# A nanobody against holo-[acyl-carrier-protein] synthase

Target, holo-[acyl-carrier-protein] synthase from Bacillota: MIIGTGVDMIEIARIAAAAQNPRFRERVYTPRELAESGAAGHRLAGFFAAKEALLKAMGTGLSSFSWREMEIGHDALGAPRFAVNGKIQDFLAAKGVARIHLSISHSREYAIAQVVLEEGG

Starting nanobody, numbered sequentially along the chain: QVQLVESGGGVVQPGRSLRLSCAASGFTDPVHSMGWYRQAPGKQRELVASIIIENGGTNYADSVKGRFTISRDNSKNTMYLQMNSLKPEDTAVYYCATTTWGEGTFMWYWGQGTQVTVSS

A model of the two together, with the target as the first chain:
Amino acid sequence: MIIGTGVDMIEIARIAAAAQNPRFRERVYTPRELAESGAAGHRLAGFFAAKEALLKAMGTGLSSFSWREMEIGHDALGAPRFAVNGKIQDFLAAKGVARIHLSISHSREYAIAQVVLEEGG
Amino acid sequence: QVQLVESGGGVVQPGRSLRLSCAASGFTDPVHSMGWYRQAPGKQRELVASIIIENGGTNYADSVKGRFTISRDNSKNTMYLQMNSLKPEDTAVYYCATTTWGEGTFMWYWGQGTQVTVSS
Repeated sequence: MIIGTGVDMIEIARIAAAAQNPRFRERVYTPRELAESGAAGHRLAGFFAAKEALLKAMGTGLSSFSWREMEIGHDALGAPRFAVNGKIQDFLAAKGVARIHLSISHSREYAIAQVVLEEGG
Repeated sequence: QVQLVESGGGVVQPGRSLRLSCAASGFTDPVHSMGWYRQAPGKQRELVASIIIENGGTNYADSVKGRFTISRDNSKNTMYLQMNSLKPEDTAVYYCATTTWGEGTFMWYWGQGTQVTVSS
């Protein structure tokens, strides 16, 4: 059963510009995310959109959570996946979330991400 | 198929200790984290302790810091919770939980739970 959904679309140029500020980068992205994305603004924008989409699916906004409690990585086949830690992990577990589904796409100017939260059967 | 088997629960007096074990098997995706959650009657399930497999980082609920210790056997996907100085407030069903990453999803798996009762 689906508990929540979220979608976010964001301009790549906006995130690329914001990410020039080290305080923004370090607040929003994990070291692993920064290492994997390098200078690729579209990757950083996709990760940001994914985190926003998760927060929308949760229905809470950022609240007392931290951006770095959410981490986007890739599995052995190259598919994007969430890892969640800390208070976000506890919130989702308490709500009965069994699965976080993530999809990320890009155009030349925009990144979009969709999140679906599924409860266990 | 994924299986999580808890053991070590029981009834104990305040101030005593228990050690919970969770044997995890059947994963086809890489394990991301392992942990213990608990649920007392009428309350929401809450984190007790967790460990991130990649770097060994641990996290504890404030209510158990200094009394409980999470550990794992890297070679067997087996996790332990050492519970010292037990209090009546620790009475709950304790669930082993794991998370995995694979195939574009982040997933939780739960054990059936083991009862811990702390009463005089």

Every structure and outcome here comes from computational prediction, with nothing measured in an assay.

## CDR3 and CDR1 at the target's strands

Problem 1. Binder Met107, in CDR3, rests against target Arg99. Does M107T improve predicted binding over the start?

Solution. Yes, greatly, and this becomes the running best. Thr107 still meets Arg99, although binder Tyr37 loses its hydrogen bond to target Asp90. A shorter side chain may fit this strand better.

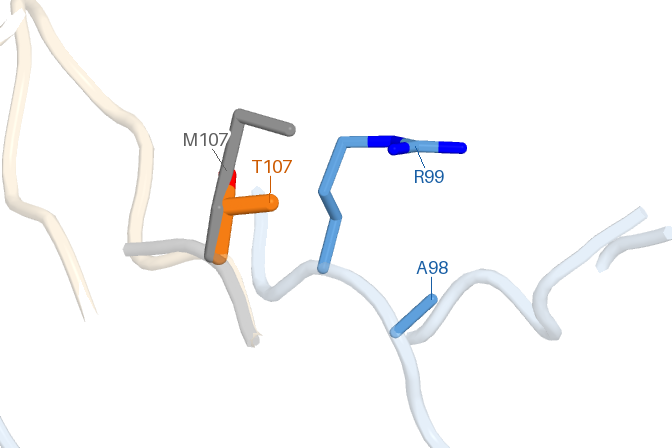
M107T beside target Ala98 and Arg99, with the old side chain gray, the new one orange and target residues blue. In every panel, a dashed line is a polar contact in that particular model; the discussion ignores those that don't recur across predictions.

Problem 2. Binder Ser33, in CDR1, grazes target Gln89. Does S33E help or hurt?

Solution. It hurts predicted binding badly. No reliable pose emerges, perhaps because a longer, charged side chain cannot fit beside the target helix.

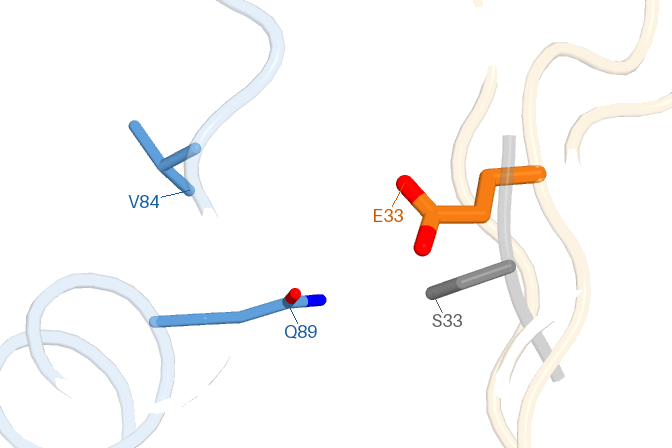
S33E with target Val84 and Gln89.

Problem 3. Binder His32, in CDR1, touches target Ala83 and hydrogen-bonds to target Asn85. How does H32V change predicted affinity?

Solution. Predicted affinity falls sharply, and the binder's placement becomes uncertain. Valine's side chain cannot form the hydrogen bond, a likely cause.

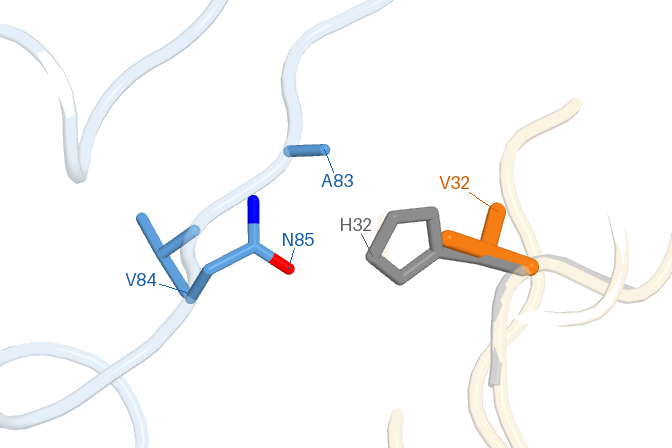
H32V laid onto the earlier design's pose, with target Ala83, Val84 and Asn85.

Problem 4. Binder Trp108, in CDR3, nestles among target Val84, Gln89, Leu92, Val97, Ala98 and Ile100, sharing a backbone hydrogen bond with Ala98. Does W108M improve on the running best?

Solution. No, predicted binding declines steeply, leaving no trustworthy pose. Flexible methionine probably fills this largely hydrophobic pocket less well than an aromatic ring.

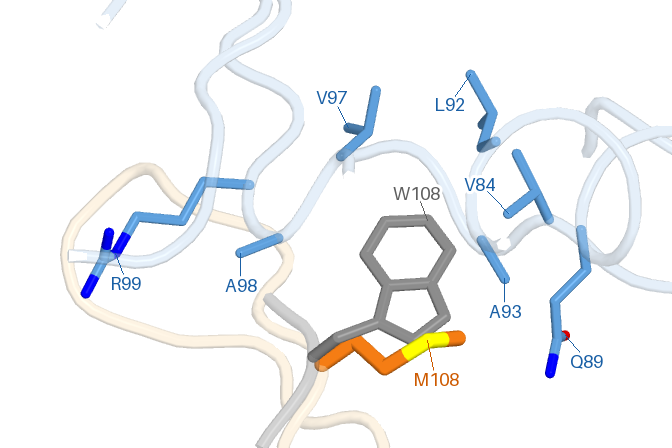
W108M amid target Val84, Gln89, Leu92, Val97 and Ala98.

Problem 5. Binder Thr105, in CDR3, lies against target His101. Does T105Y help or hurt?

Solution. It hurts predicted binding. Tyrosine keeps His101 and also reaches target Arg99, so the contacts do not explain the loss.

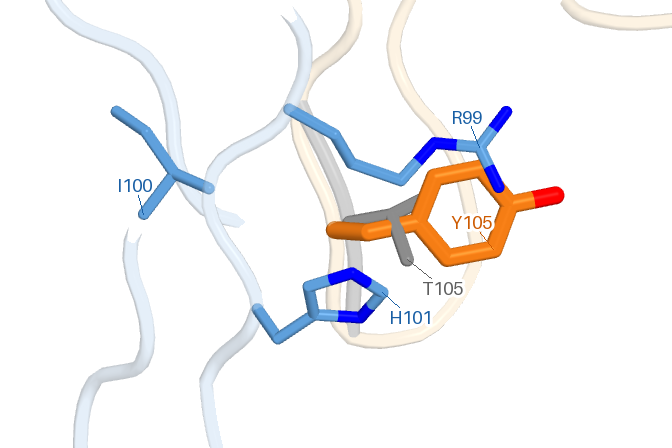
T105Y beside target Arg99, Ile100 and His101.

Problem 6. Binder Trp101, in CDR3, covers target Arg81 and Ala83. What does W101L do to predicted affinity?

Solution. Predicted affinity rises, and W101L joins M107T in the running best. Leucine keeps both contacts, though binder His32 parts from Ala83. A smaller hydrophobic group may settle more easily here.

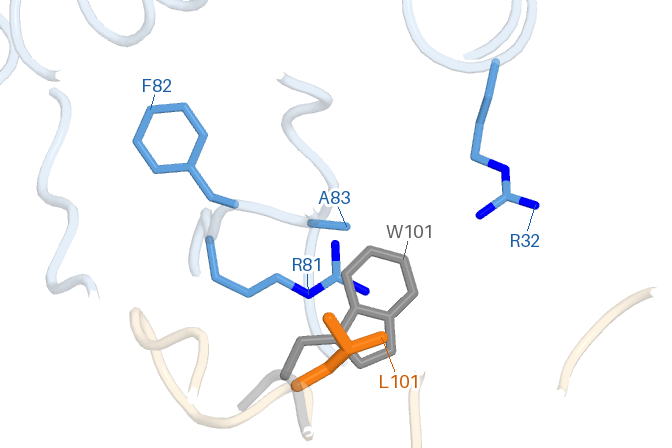
W101L with target Arg32, Arg81, Phe82 and Ala83.

## Backbone pairing and the contact with target Asn85

Problem 7. In CDR3, binder Gly102 skims target Asp75 and Arg81. Binder Phe106 contacts target Phe82, Ala83, Val84 and Ile100, pairing backbones with Ile100. Does G102S+F106V improve on the running best?

Solution. No, predicted binding declines severely, and the complex cannot be modelled reliably. Lost glycine flexibility or lost aromatic packing could be responsible; this round cannot separate them.

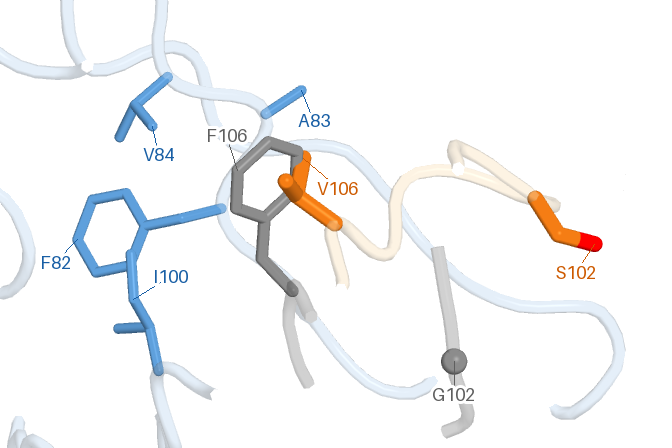
G102S+F106V with target Phe82, Ala83, Val84 and Ile100.

Problem 8. Binder Leu101 touches target Arg81 and Ala83, while binder Gly104 shares a backbone hydrogen bond with target Leu102. Does L101G+G104W help or hurt?

Solution. It hurts greatly in the prediction, which yields no dependable pose. One replacement removes a packing side chain and the other may crowd the paired backbones, so either could contribute.

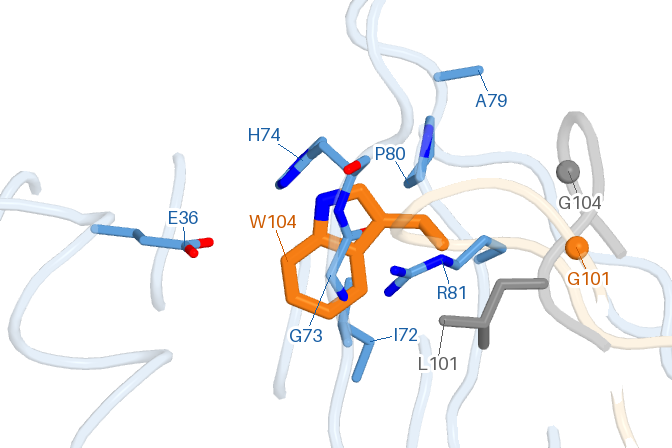
L101G+G104W laid onto the earlier design's pose, near target His74, Ala79, Pro80 and Arg81.

Problem 9. Binder His32 still hydrogen-bonds to target Asn85. How does predicted affinity respond to H32T?

Solution. Predicted affinity falls steeply, with no convincing placement. Threonine is polar yet fares like valine, suggesting that short, branched side chains lack the reach or shape needed here.

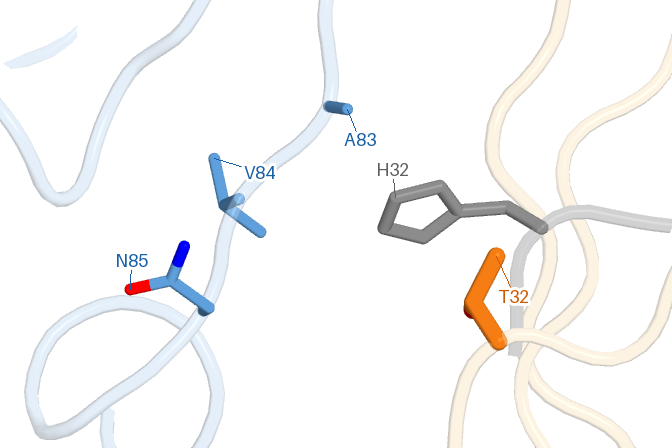
H32T beside target Ala83, Val84 and Asn85.

## The hydrophobic patch and the strand carrying target Arg99

Problem 10. Binder Phe106 sits against target Phe82, Ala83, Val84 and Ile100. Does F106L improve on the running best?

Solution. No, predicted binding declines sharply. Leucine keeps the backbone bond to Ile100, but its packing shrinks to Val84, while binder His32 regains Ala83. The broad ring seems necessary to span this patch.

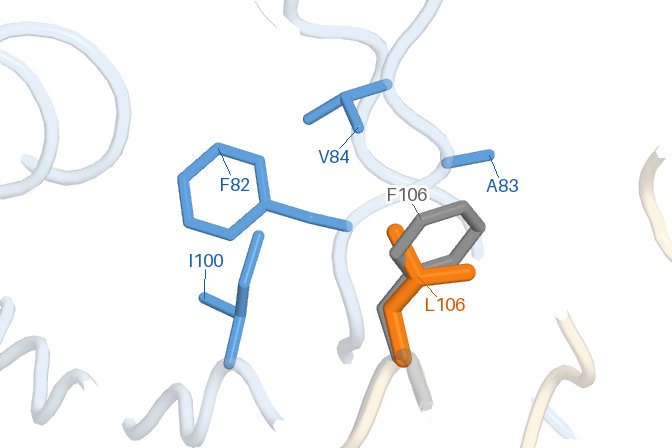
F106L with target Phe82, Ala83, Val84 and Ile100.

Problem 11. Binder Thr107 now both touches and hydrogen-bonds to target Arg99. Does T107R help or hurt?

Solution. It hurts predicted binding. The new arginine still contacts Arg99, but the neighboring positive charges probably repel. Binder Thr105 also loses a contact it had gained with Arg99.

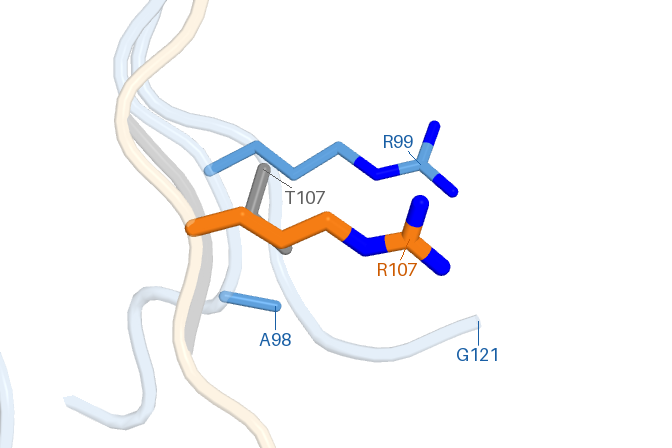
T107R near target Ala98, Arg99 and Gly121.

Problem 12. Binder Trp108 fills the pocket of target Val84, Gln89, Leu92, Val97, Ala98 and Ile100. How does W108F change predicted affinity?

Solution. Predicted affinity holds about steady, and the running best keeps tryptophan. Phenylalanine gives up Val84, Val97 and Ile100, gains target Ala93 and preserves the backbone bond to Ala98. Given methionine's result, an aromatic ring appears to matter more than its size.

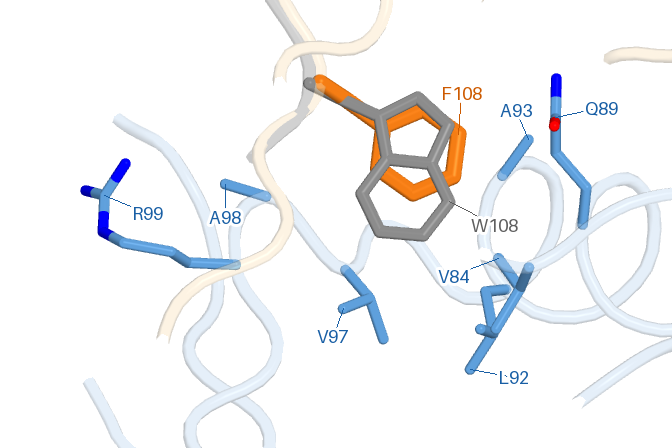
W108F amid target Val84, Gln89, Leu92, Ala93 and Ala98.

Problem 13. Binder Thr105 leans on target Arg99 and His101. Does T105E improve on the running best?

Solution. No, predicted binding declines greatly. Glutamate retains only His101, and binder Thr107 loses its hydrogen bond to Arg99. No salt bridge appears despite the opposite charges; threonine's compact, strand-favoring shape may count for more.

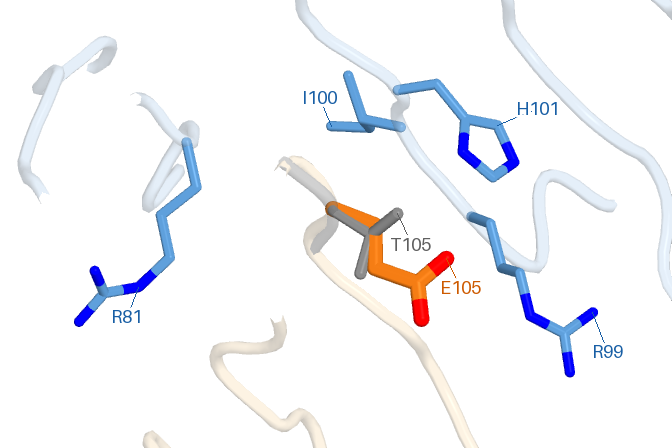
T105E with target Arg81, Arg99, Ile100 and His101.

Problem 14. Binder Gly104 pairs its backbone with target Leu102. Does G104V help or hurt?

Solution. It hurts predicted binding. The backbone bond survives, but target Arg99 loses its contact with binder Thr105 and its hydrogen bond with binder Thr107. Adding a side chain may distort the loop.

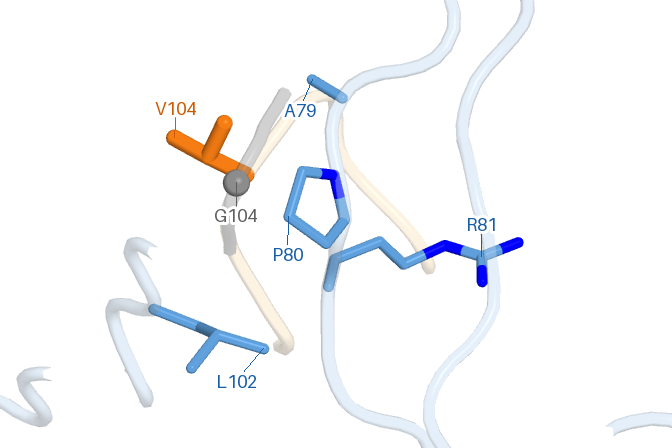
G104V near target Ala79, Pro80, Arg81 and Leu102.

## Charged and polar contacts around the patch

Problem 15. Binder Glu103, in CDR3, lies near the similarly negative target Asp75, and binder Thr107 touches and hydrogen-bonds to target Arg99. What does E103R+T107V do to predicted affinity?

Solution. Predicted affinity rises, and both replacements enter the running best. Arg103 only brushes target Asp75, Leu77 and Ala79, while Val107 meets Arg99 without the hydrogen bond. Relief of charge repulsion is plausible, but neither replacement is tested alone.

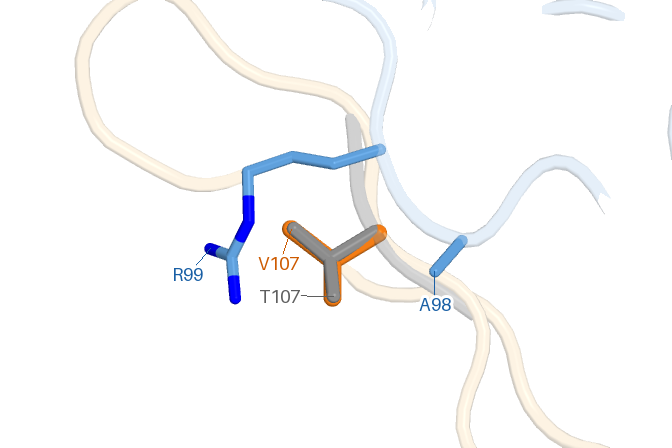
T107V beside target Ala98 and Arg99.

Problem 16. Binder Glu54, in CDR2, forms a salt bridge with target Arg32. Does E54D improve on the running best?

Solution. No, predicted binding is on a par, so Glu54 stays. Aspartate keeps the bridge, suggesting that charge matters more here than length.

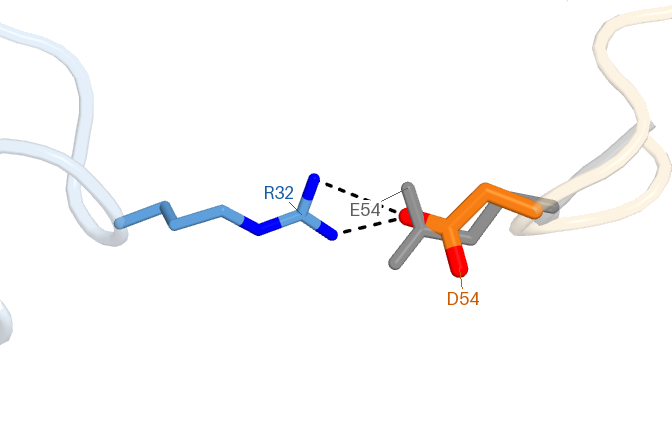
E54D with target Arg32.

Problem 17. Binder Thr105 contacts target Arg99 and His101, and binder Phe106 spans target Phe82, Ala83, Val84 and Ile100. Does T105N+F106V help or hurt?

Solution. It hurts predicted binding badly. Asn105 loses Arg99, and Val106 loses Ala83 and Val84 while keeping its backbone bond. Elsewhere, binder Trp108 leaves target Gln89, binder His32 regains Ala83, and binder Asn59 hydrogen-bonds to target Asp90. Losing the ring probably contributes, as F106L suggests, but T105N may too.

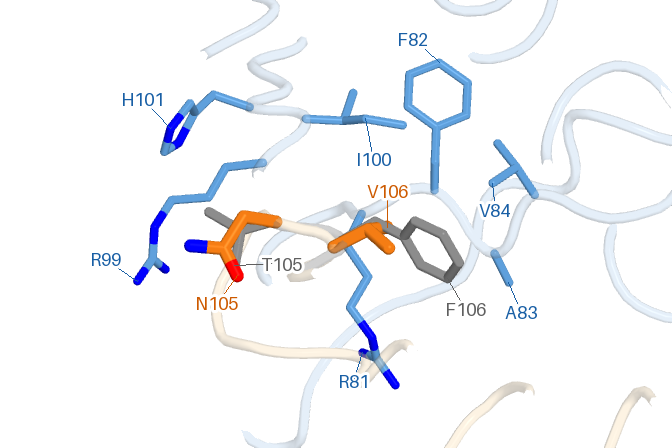
T105N+F106V with target Phe82, Ala83, Val84, Arg99, Ile100 and His101.

Problem 18. Binder His32 hydrogen-bonds to target Asn85, and binder Val107 rests on target Arg99. How does H32Y+V107S change predicted affinity?

Solution. Predicted affinity holds about steady, and neither replacement is kept. Tyr32 bonds to Asn85 and touches target Ala83, while Ser107 trades packing for a hydrogen bond with Arg99. Binder Arg103 gains a salt bridge to target Asp75 and closer contact with target Ala79, but binder Tyr37 loses its previously restored bond to target Asp90. These shifts may offset one another.

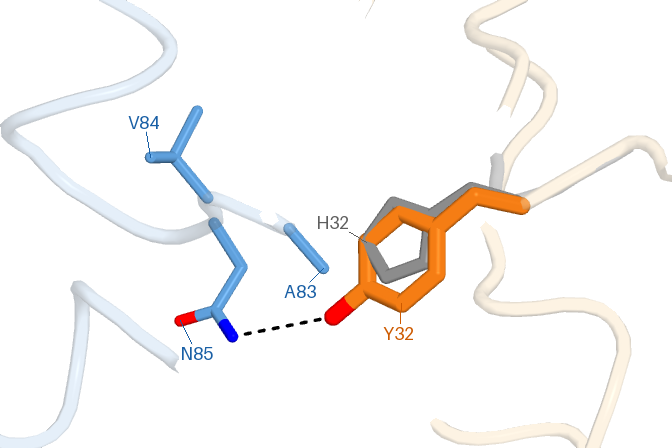
H32Y beside target Ala83, Val84 and Asn85.

## The whole interface

The overall best comes from round 15. It differs from the start by W101L+E103R+M107V and is predicted to bind far better, with a confidently modelled interface.

Its sequence: QVQLVESGGGVVQPGRSLRLSCAASGFTDPVHSMGWYRQAPGKQRELVASIIIENGGTNYADSVKGRFTISRDNSKNTMYLQMNSLKPEDTAVYYCATTTLGRGTFVWYWGQGTQVTVSS

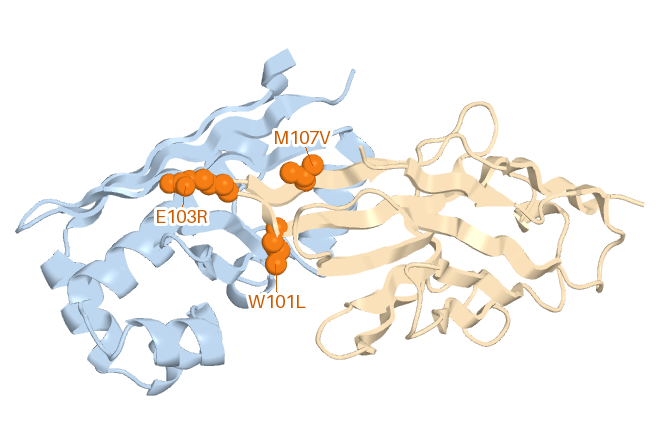
The final complex, with the target pale blue, the binder pale orange and side chains that differ from the start as orange spheres.

The predictions favor a CDR3 that pairs its backbone with the target's strand, through binder Gly104, Phe106 and Trp108 opposite target Leu102, Ile100 and Ala98. For the hydrophobic patch, they favor phenylalanine at binder position 106 and tryptophan or phenylalanine at 108. Around these, the binder fares best with leucine at 101, glycine at 104, threonine at 105 and a small, uncharged residue at 107. Arginine at 103 is favored in combination with Val107.

Beyond CDR3, the predictions favor a binder residue at 32 that can hydrogen-bond to target Asn85 (histidine, or possibly tyrosine), serine at 33, which bonds to target Gln89 in the final model, and either acidic residue at 54 facing target Arg32. Binder framework residues Tyr37, Leu47 and Trp110 meet the target helix at Asp90 and Ala93, though they are never varied.

In the binder, the predictions argue against nonaromatic residues at 106 or 108, added bulk at 104 or 105, valine or threonine at 32, glutamate at 33 or 105, and a positive charge at 107 beside target Arg99.